Q: The target is a bacterial DUF4258 domain-containing protein: MARGGEYSIPDSVRDRRGHWIYLTWERWEHIFDEHPEVRDYKHHVFEAIRRGRRFQDSIRPDVYLYYQDRADLPRGNTTVVVVVRFGYNQDATENNFILTAYYVMRRRATSR
The starting design is a 67-residue minibinder: DEDLEEIFREGMYPFLDKFDEFERELERARSSGASSEEIARLIEQFLREFSRDFDEFARRNGITPIQ

Predicted starting complex, target first:
């Protein structure tokens, strides 16, 4: 869809396995509108999905946590975590999207 | 990755359950012919409650939500 928009921030990002992960329009539009500094946070979220590691939740197999250690996080945090729910549309095509994201402070040596 | 999983287990599952329940609520509303405006109100109310509850969870667990 063509818009006159000047900021080409993608509404989706592809992970390392080729899955498209979408921002939920309801959650991320609200966050971006109220916090102009969020552009850096969006970058952290997308990079965690694009280049981070992931693990599947053991109880909710449709949920994955993507994570990436970074030195540029606020408040002494060390790691971006993005919680993604994998799902399907009515036509059985994939519909995967971000439920939430947060920063954590980790001291474990084996994070890589 | 056990510390990431531990934080997740201590409070995230109720949020996942709330999301699943909300998806079912949306499906019922759409199947019953709810207007686009009614659907938008349901979504906005859910997001407001989810965000409030997640902020409290984050505070209790020493994590920083990406807002």
């Amino acid at each position: 869809m063509a818009r006159g928009g000047e900021y080409s921030i993608p509404d989706s990002v592809r992970d390392r396995r080729g899955h498209w992960i979408y921002l939920t329009w309801e959650r991320w539009e609200h966050i971006f509108d109220e916090h102009p500094e969020v552009r850096d946070y969006k970058h952290h979220v997308f990079e965690a999905i694009r280049r981070g590691r992931r693990f599947q939740d053991s109880i909710r197999p449709d949920v994955y946590l993507y994570y990436q250690d970074r030195a540029d996080l606020p408040r002494g945090n060390t790691t971006v975590v993005v919680v993604v729910r994998f799902g399907y549309n009515q036509d059985a095509t994939e519909n995967n999207f971000i439920l939430t994201a947060y920063y954590v402070m980790r001291r474990r040596a084996t994070s890589r | 990755d056990e510390d990431l999983e531990e934080i997740f287990r201590e409070g995230m599952y109720p949020f996942l359950d709330k999301f699943d329940e909300f998806e079912r609520e949306l499906e019922r509303a759409r199947s019953s012919g709810a207007s686009s405006e009614e659907i938008a109100r349901l979504i906005e109310q859910f997001l407001r409650e989810f965000s409030r509850d997640f902020d409290e969870f984050a505070r209790r667990n020493g994590i920083t939500p990406i807002q």
What does the site look like?

A: It centres on target strands bearing nonpolar and aromatic residues, including Phe55, Leu65, Phe97, Leu99 and Tyr102, along with the target's charged Arg60, Arg85 and Arg106. The binder meets it with three helices and a tail that hydrogen-bonds to the target's backbone. All structures and outcomes here are predictions, untested by experiment. Each mutant is compared with the template, the best design so far.

Q: What does changing the binder's Pro65 to Phe do?

A: Predicted affinity is lower. This tail proline only grazes the target's Ala101 and Tyr102, and the mutant cannot be placed reliably. Proline's rigidity may help position its neighbours, though the contacts don't establish that.

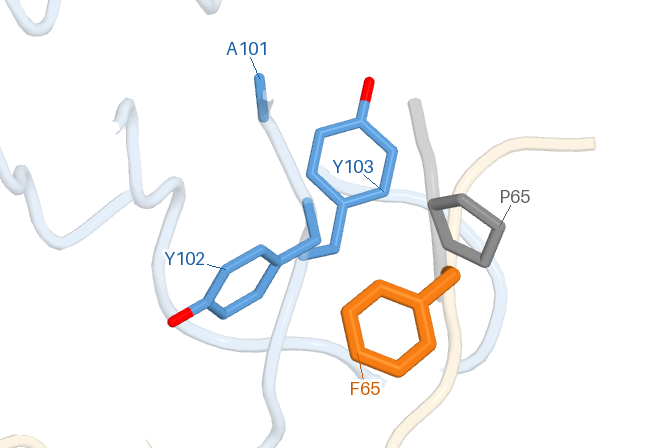
Pro65 (gray) to Phe (orange), with the target's Ala101, Tyr102 and Tyr103 in blue. Here and below, any dashes link polar atoms that lie close in one sampled model; the text goes by what most predictions agree on, which may be fewer bonds.

Q: And Arg9 to Ser?

A: Predicted affinity is higher, and this becomes the template. The loop arginine hydrogen-bonds to the target's Ser58, whereas serine has no lasting partner. Nearby contacts rearrange: binder Glu6 meets target Arg106, and binder Ile7 meets target Leu65 and Tyr67. The benefit may come from reseating the first helix.

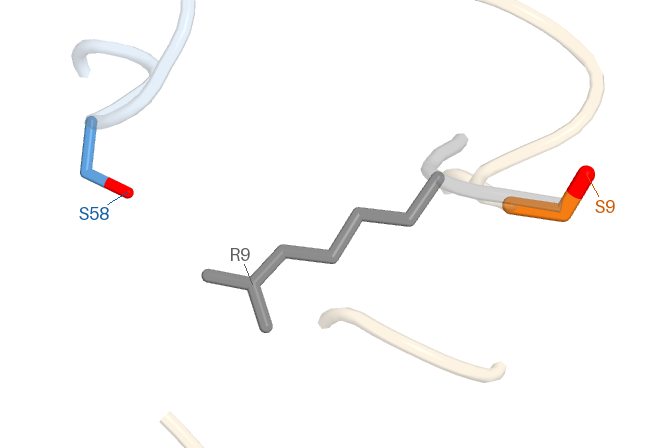
Arg9 to Ser, with the target's Ser58.

Q: What about Glu23 to Lys?

A: Predicted affinity is far lower, with no dependable pose. Glu23, on the second helix, forms a salt bridge with the target's Arg85. Reversing the charge probably turns that attraction into repulsion.

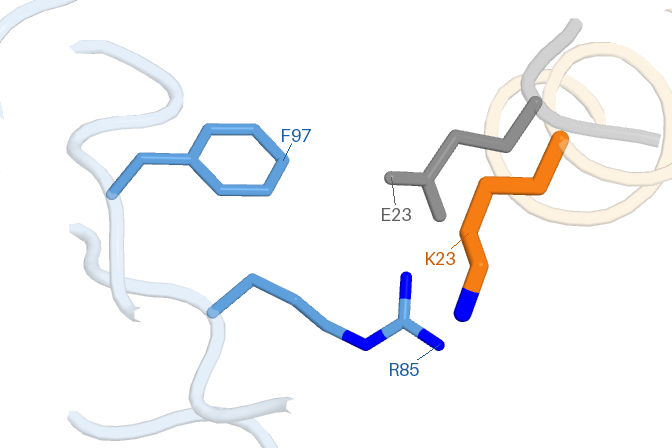
Glu23 to Lys, with the target's Arg85 and Phe97.

Q: Phe19 to Met, together with Phe54 to Leu?

A: The pair gives much lower predicted affinity and an uncertain placement. In the template, Phe19 on the second helix rests against the target's Phe97 and Leu99, and Phe54 on the third against its Thr100 and Tyr102. Losing broad aromatic surfaces plausibly hurts, but neither mutation can be blamed separately.

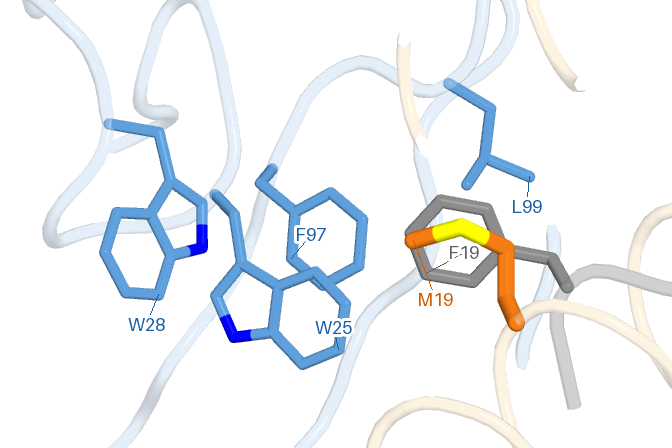
Phe19 to Met, with the target's Trp25, Trp28, Phe97 and Leu99.

Q: How about Leu4 to Val with Gln67 to Leu?

A: Predicted affinity is higher, so both join the template. Position 4 touches the target's Phe55 either way. At the binder's tip, Gln67 only skims target Val38 and Tyr41, while leucine settles against target Trp28, Thr100 and Ala101, its backbone hydrogen-bonding to Arg27 and Ala101. A better anchored tail is a reasonable explanation, although the two mutations aren't separated.

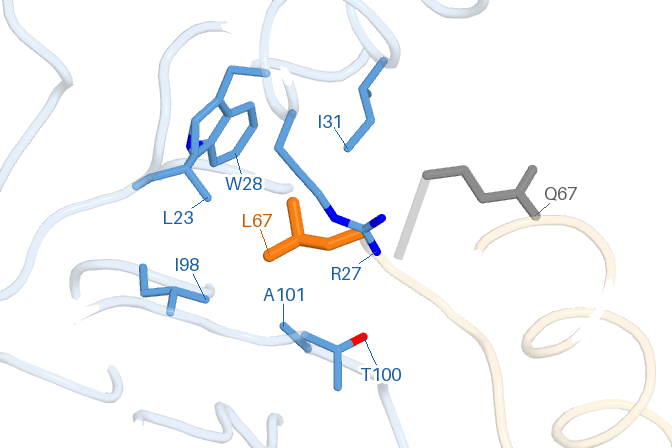
Gln67 to Leu, with the old binder overlaid on the new pose, near target residues including Arg27, Trp28, Thr100 and Ala101.

Q: What happens with Met12 to Leu?

A: It lowers predicted affinity. Both side chains reach the target's Tyr102 from the loop after the first helix. Binder Phe8 loses target Val83, while binder Phe19 and Phe22 gain target Trp25. Branched leucine may fit less comfortably than flexible methionine, but the contacts give no clear cause.

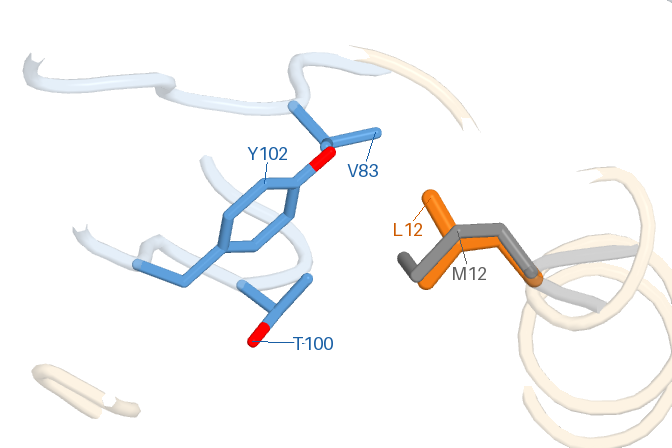
Met12 to Leu, with the target's Val83, Thr100 and Tyr102.

Q: Ile43 to Thr, plus Pro65 to Leu?

A: Predicted affinity comes out far lower. Position 43, on the third helix, moves from the target's Glu26 to Trp25, and position 65 stays in only marginal contact. Binder Phe54 also loses target Tyr102. A less hydrophobic helix face or a looser tail could each contribute.

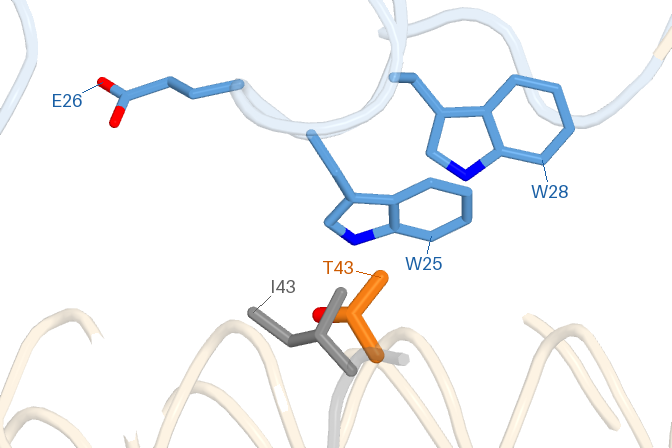
Ile43 to Thr, with the target's Trp25, Glu26 and Trp28.

Q: And Leu16 to Lys?

A: This mutant has higher predicted affinity and becomes the template. Leucine, on the second helix, lies against the target's Arg60 and Val63; lysine lies against Ile59, and the pose shifts. Binder Met12 leaves target Tyr102 for Asp57, adding a hydrogen bond from its backbone, and binder Ile7 trades target Leu65 for Phe55. Lysine forms no salt bridge, so the gain may lie in this repositioning.

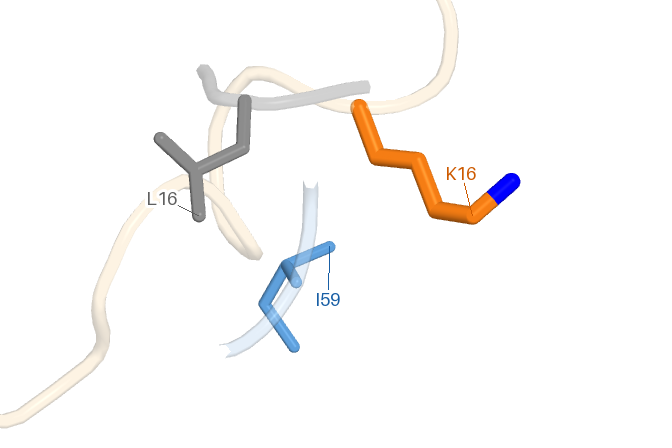
Leu16 to Lys, with the old binder overlaid on the new pose, near the target's Ile59.

Q: What about Glu5 to Phe with Leu47 to Val?

A: Predicted affinity is about the same, and the template stays. Glu5, on the first helix, has no consistent partner, whereas phenylalanine reaches the target's Phe55, Leu65 and Tyr67. Position 47, on the third helix, keeps target Phe97 and Leu99 and swaps Thr24 for Arg27. However, binder Asp3 loses its salt bridge to target Arg106, and binder Val4 loses target Phe55, so gains and losses may cancel.

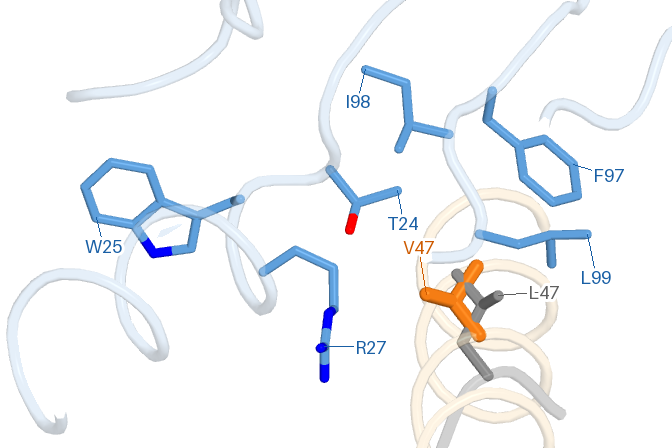
Leu47 to Val, with target residues including Thr24, Arg27, Phe97 and Leu99.

Q: How does Phe54 to Ile fare?

A: Its predicted affinity is far lower. Phenylalanine spans the target's Thr100 and Tyr102, but isoleucine reaches only Thr100. Binder Asp3 and Glu6 also let go of target Arg106. This suggests that position 54 needs the ring's reach and flat face, consistent with the earlier pair containing Leu54.

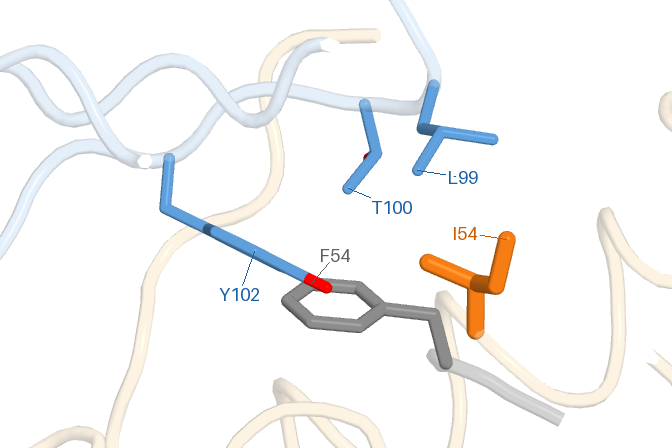
Phe54 to Ile, with the target's Leu99, Thr100 and Tyr102.

Q: Glu5 to Phe, paired with Ala40 to Gln?

A: Here predicted affinity is lower. Phe5 again finds the target's Phe55, Leu65 and Tyr67, while binder Asp3 and Glu6 again lose target Arg106. On the third helix, Ala40 has no regular contact, and glutamine merely brushes target Tyr22 and Thr24. The added packing apparently fails to repay the losses, though each mutation's share is unclear.

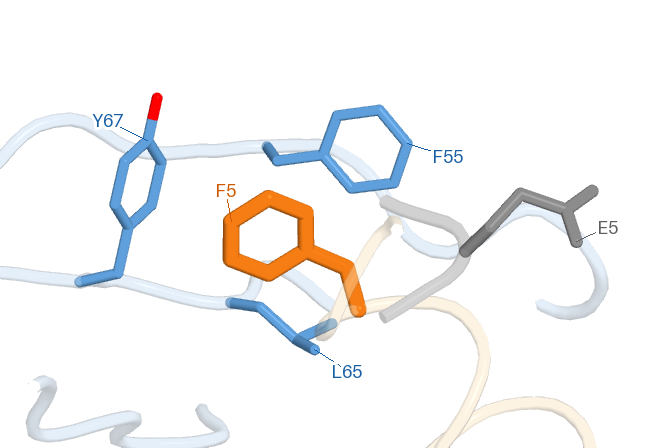
Glu5 to Phe, with the old binder overlaid on the new pose, near the target's Phe55, Leu65 and Tyr67.

Q: What of Glu6 to Asp with Ser31 to His?

A: Predicted affinity is essentially unchanged, and neither is kept. The shorter aspartate still touches the target's Arg106 but lacks glutamate's hydrogen bond to the Arg107 backbone. Ser31, on the second helix, scarcely reaches target Gln90, and histidine finds no stable partner. Neither lost interaction seems decisive.

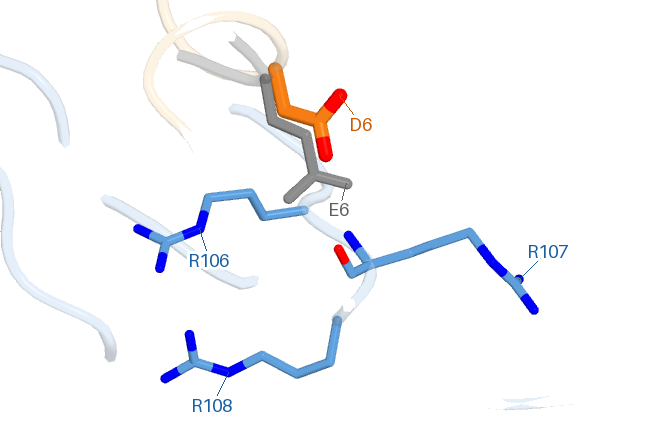
Glu6 to Asp, with the target's Arg106, Arg107 and Arg108.

Q: Met12 to Leu along with Ile66 to Val?

A: Together they lower predicted affinity. Leu12 retains methionine's contacts with the target's Asp57, Arg60 and Val63 but misses Ile59. In the tail, Val66 keeps the backbone pairing with target Ala101 and adds Tyr102, but no longer reaches Val45. Shorter reach may cost at either position, and Leu12 is already unfavourable alone in an earlier template.

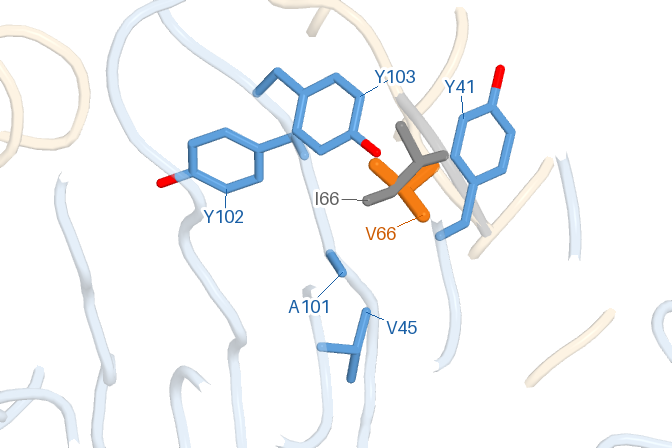
Ile66 to Val, with the target's Tyr41, Val45, Ala101, Tyr102 and Tyr103.

Q: And Leu47 to Val by itself?

A: Predicted affinity holds about level, so the template keeps leucine. Valine gives up the target's Thr24 but preserves contact with Phe97 and Leu99. A smaller hydrophobic side chain appears sufficient for that patch.

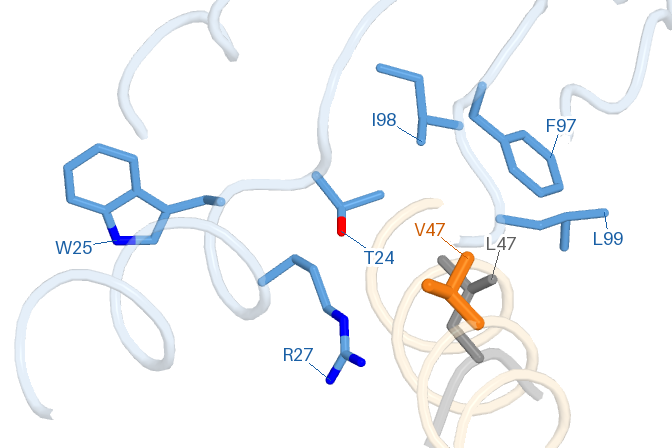
Leu47 to Val, with target residues including Thr24, Trp25, Phe97 and Leu99.

Q: What do Ile7 to Met and Ile63 to Leu do?

A: They give lower predicted affinity. Ile7, on the first helix, nestles among the target's Phe55, Tyr67, Val81 and Arg106, with a hydrogen bond from its backbone to Tyr102. Methionine holds none of these. Position 63 touches target Tyr102 and Val104 with either side chain. The contacts cast suspicion on position 7, but the pair cannot prove it.

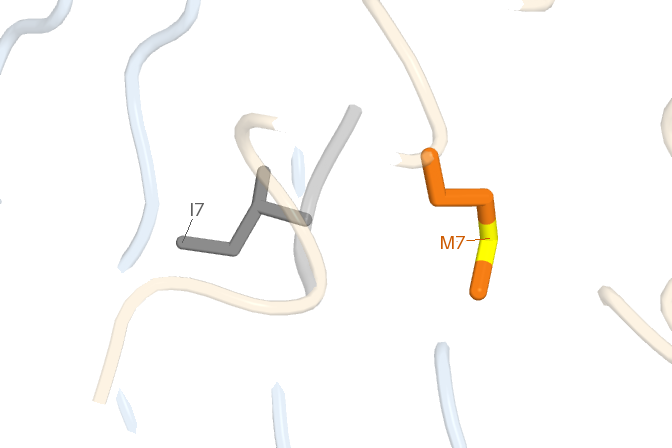
Ile7 to Met, with the old binder overlaid on the new pose and no target residue near enough to draw.

Q: What about Glu5 to Phe alone?

A: Predicted affinity is lower. Unlike glutamate, the ring contacts the target's Phe55, but binder Val4 loses that same partner, and binder Asp3 and Glu6 lose target Arg106. These losses recur in all three Phe5 mutants, none of which improves on the template. The ring seems to displace existing contacts as it makes its own.

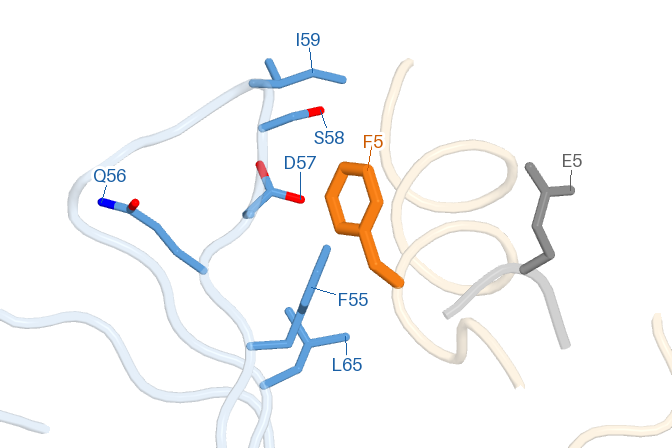
Glu5 to Phe, with the old binder overlaid on the new pose, near target residues including Phe55, Asp57 and Leu65.

Q: Which design is best overall?

A: The one carrying Arg9 to Ser, Leu4 to Val, Gln67 to Leu and Leu16 to Lys. Its predicted affinity is far higher than the starting design's, and its interface is modelled with confidence.
Its sequence is: DEDVEEIFSEGMYPFKDKFDEFERELERARSSGASSEEIARLIEQFLREFSRDFDEFARRNGITPIL

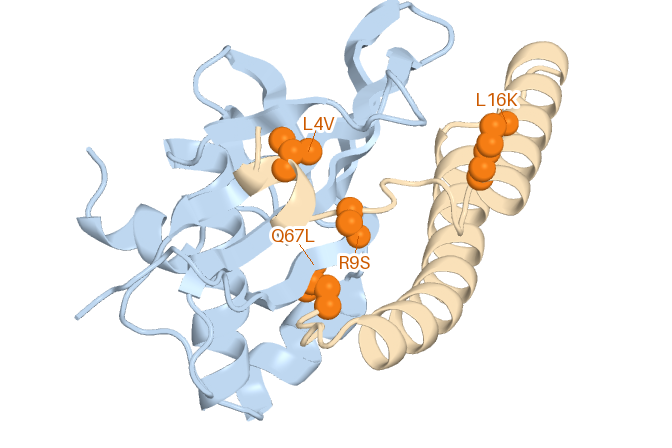
The whole final complex, with the target pale blue, the binder pale orange and side chains that differ from the start as orange spheres.

Q: So what does this target want from a binder?

A: The predictions favour a hydrophobic core flanked by acidic residues. Binder Phe54 should stay aromatic against target Thr100 and Tyr102. Binder Phe19, Phe22, Phe46, Phe50 and Leu47 cover the target's Phe97 and Leu99 patch, with valine tolerated at 47. Binder Asp3, Asp20 and Glu23 pair with target Arg106, Arg60 and Arg85, respectively, with the most direct evidence for Glu23.

At one end, the favoured design sets nonpolar Val4 and Ile7 against target Phe55, and flexible Met12 against target Asp57 and Ile59. Binder Ser9 and Lys16 seem to help indirectly, through the pose. At the other end, binder Thr64 and Ile66 pair with the target's backbone, while Ile63, Ile66 and Leu67 supply hydrophobic packing.

In the binder, the predictions disfavour lysine at 23, a smaller aliphatic residue at 54, leucine at 12, phenylalanine at 5 and bulky replacements for Pro65. A new contact has to be weighed against those it displaces elsewhere.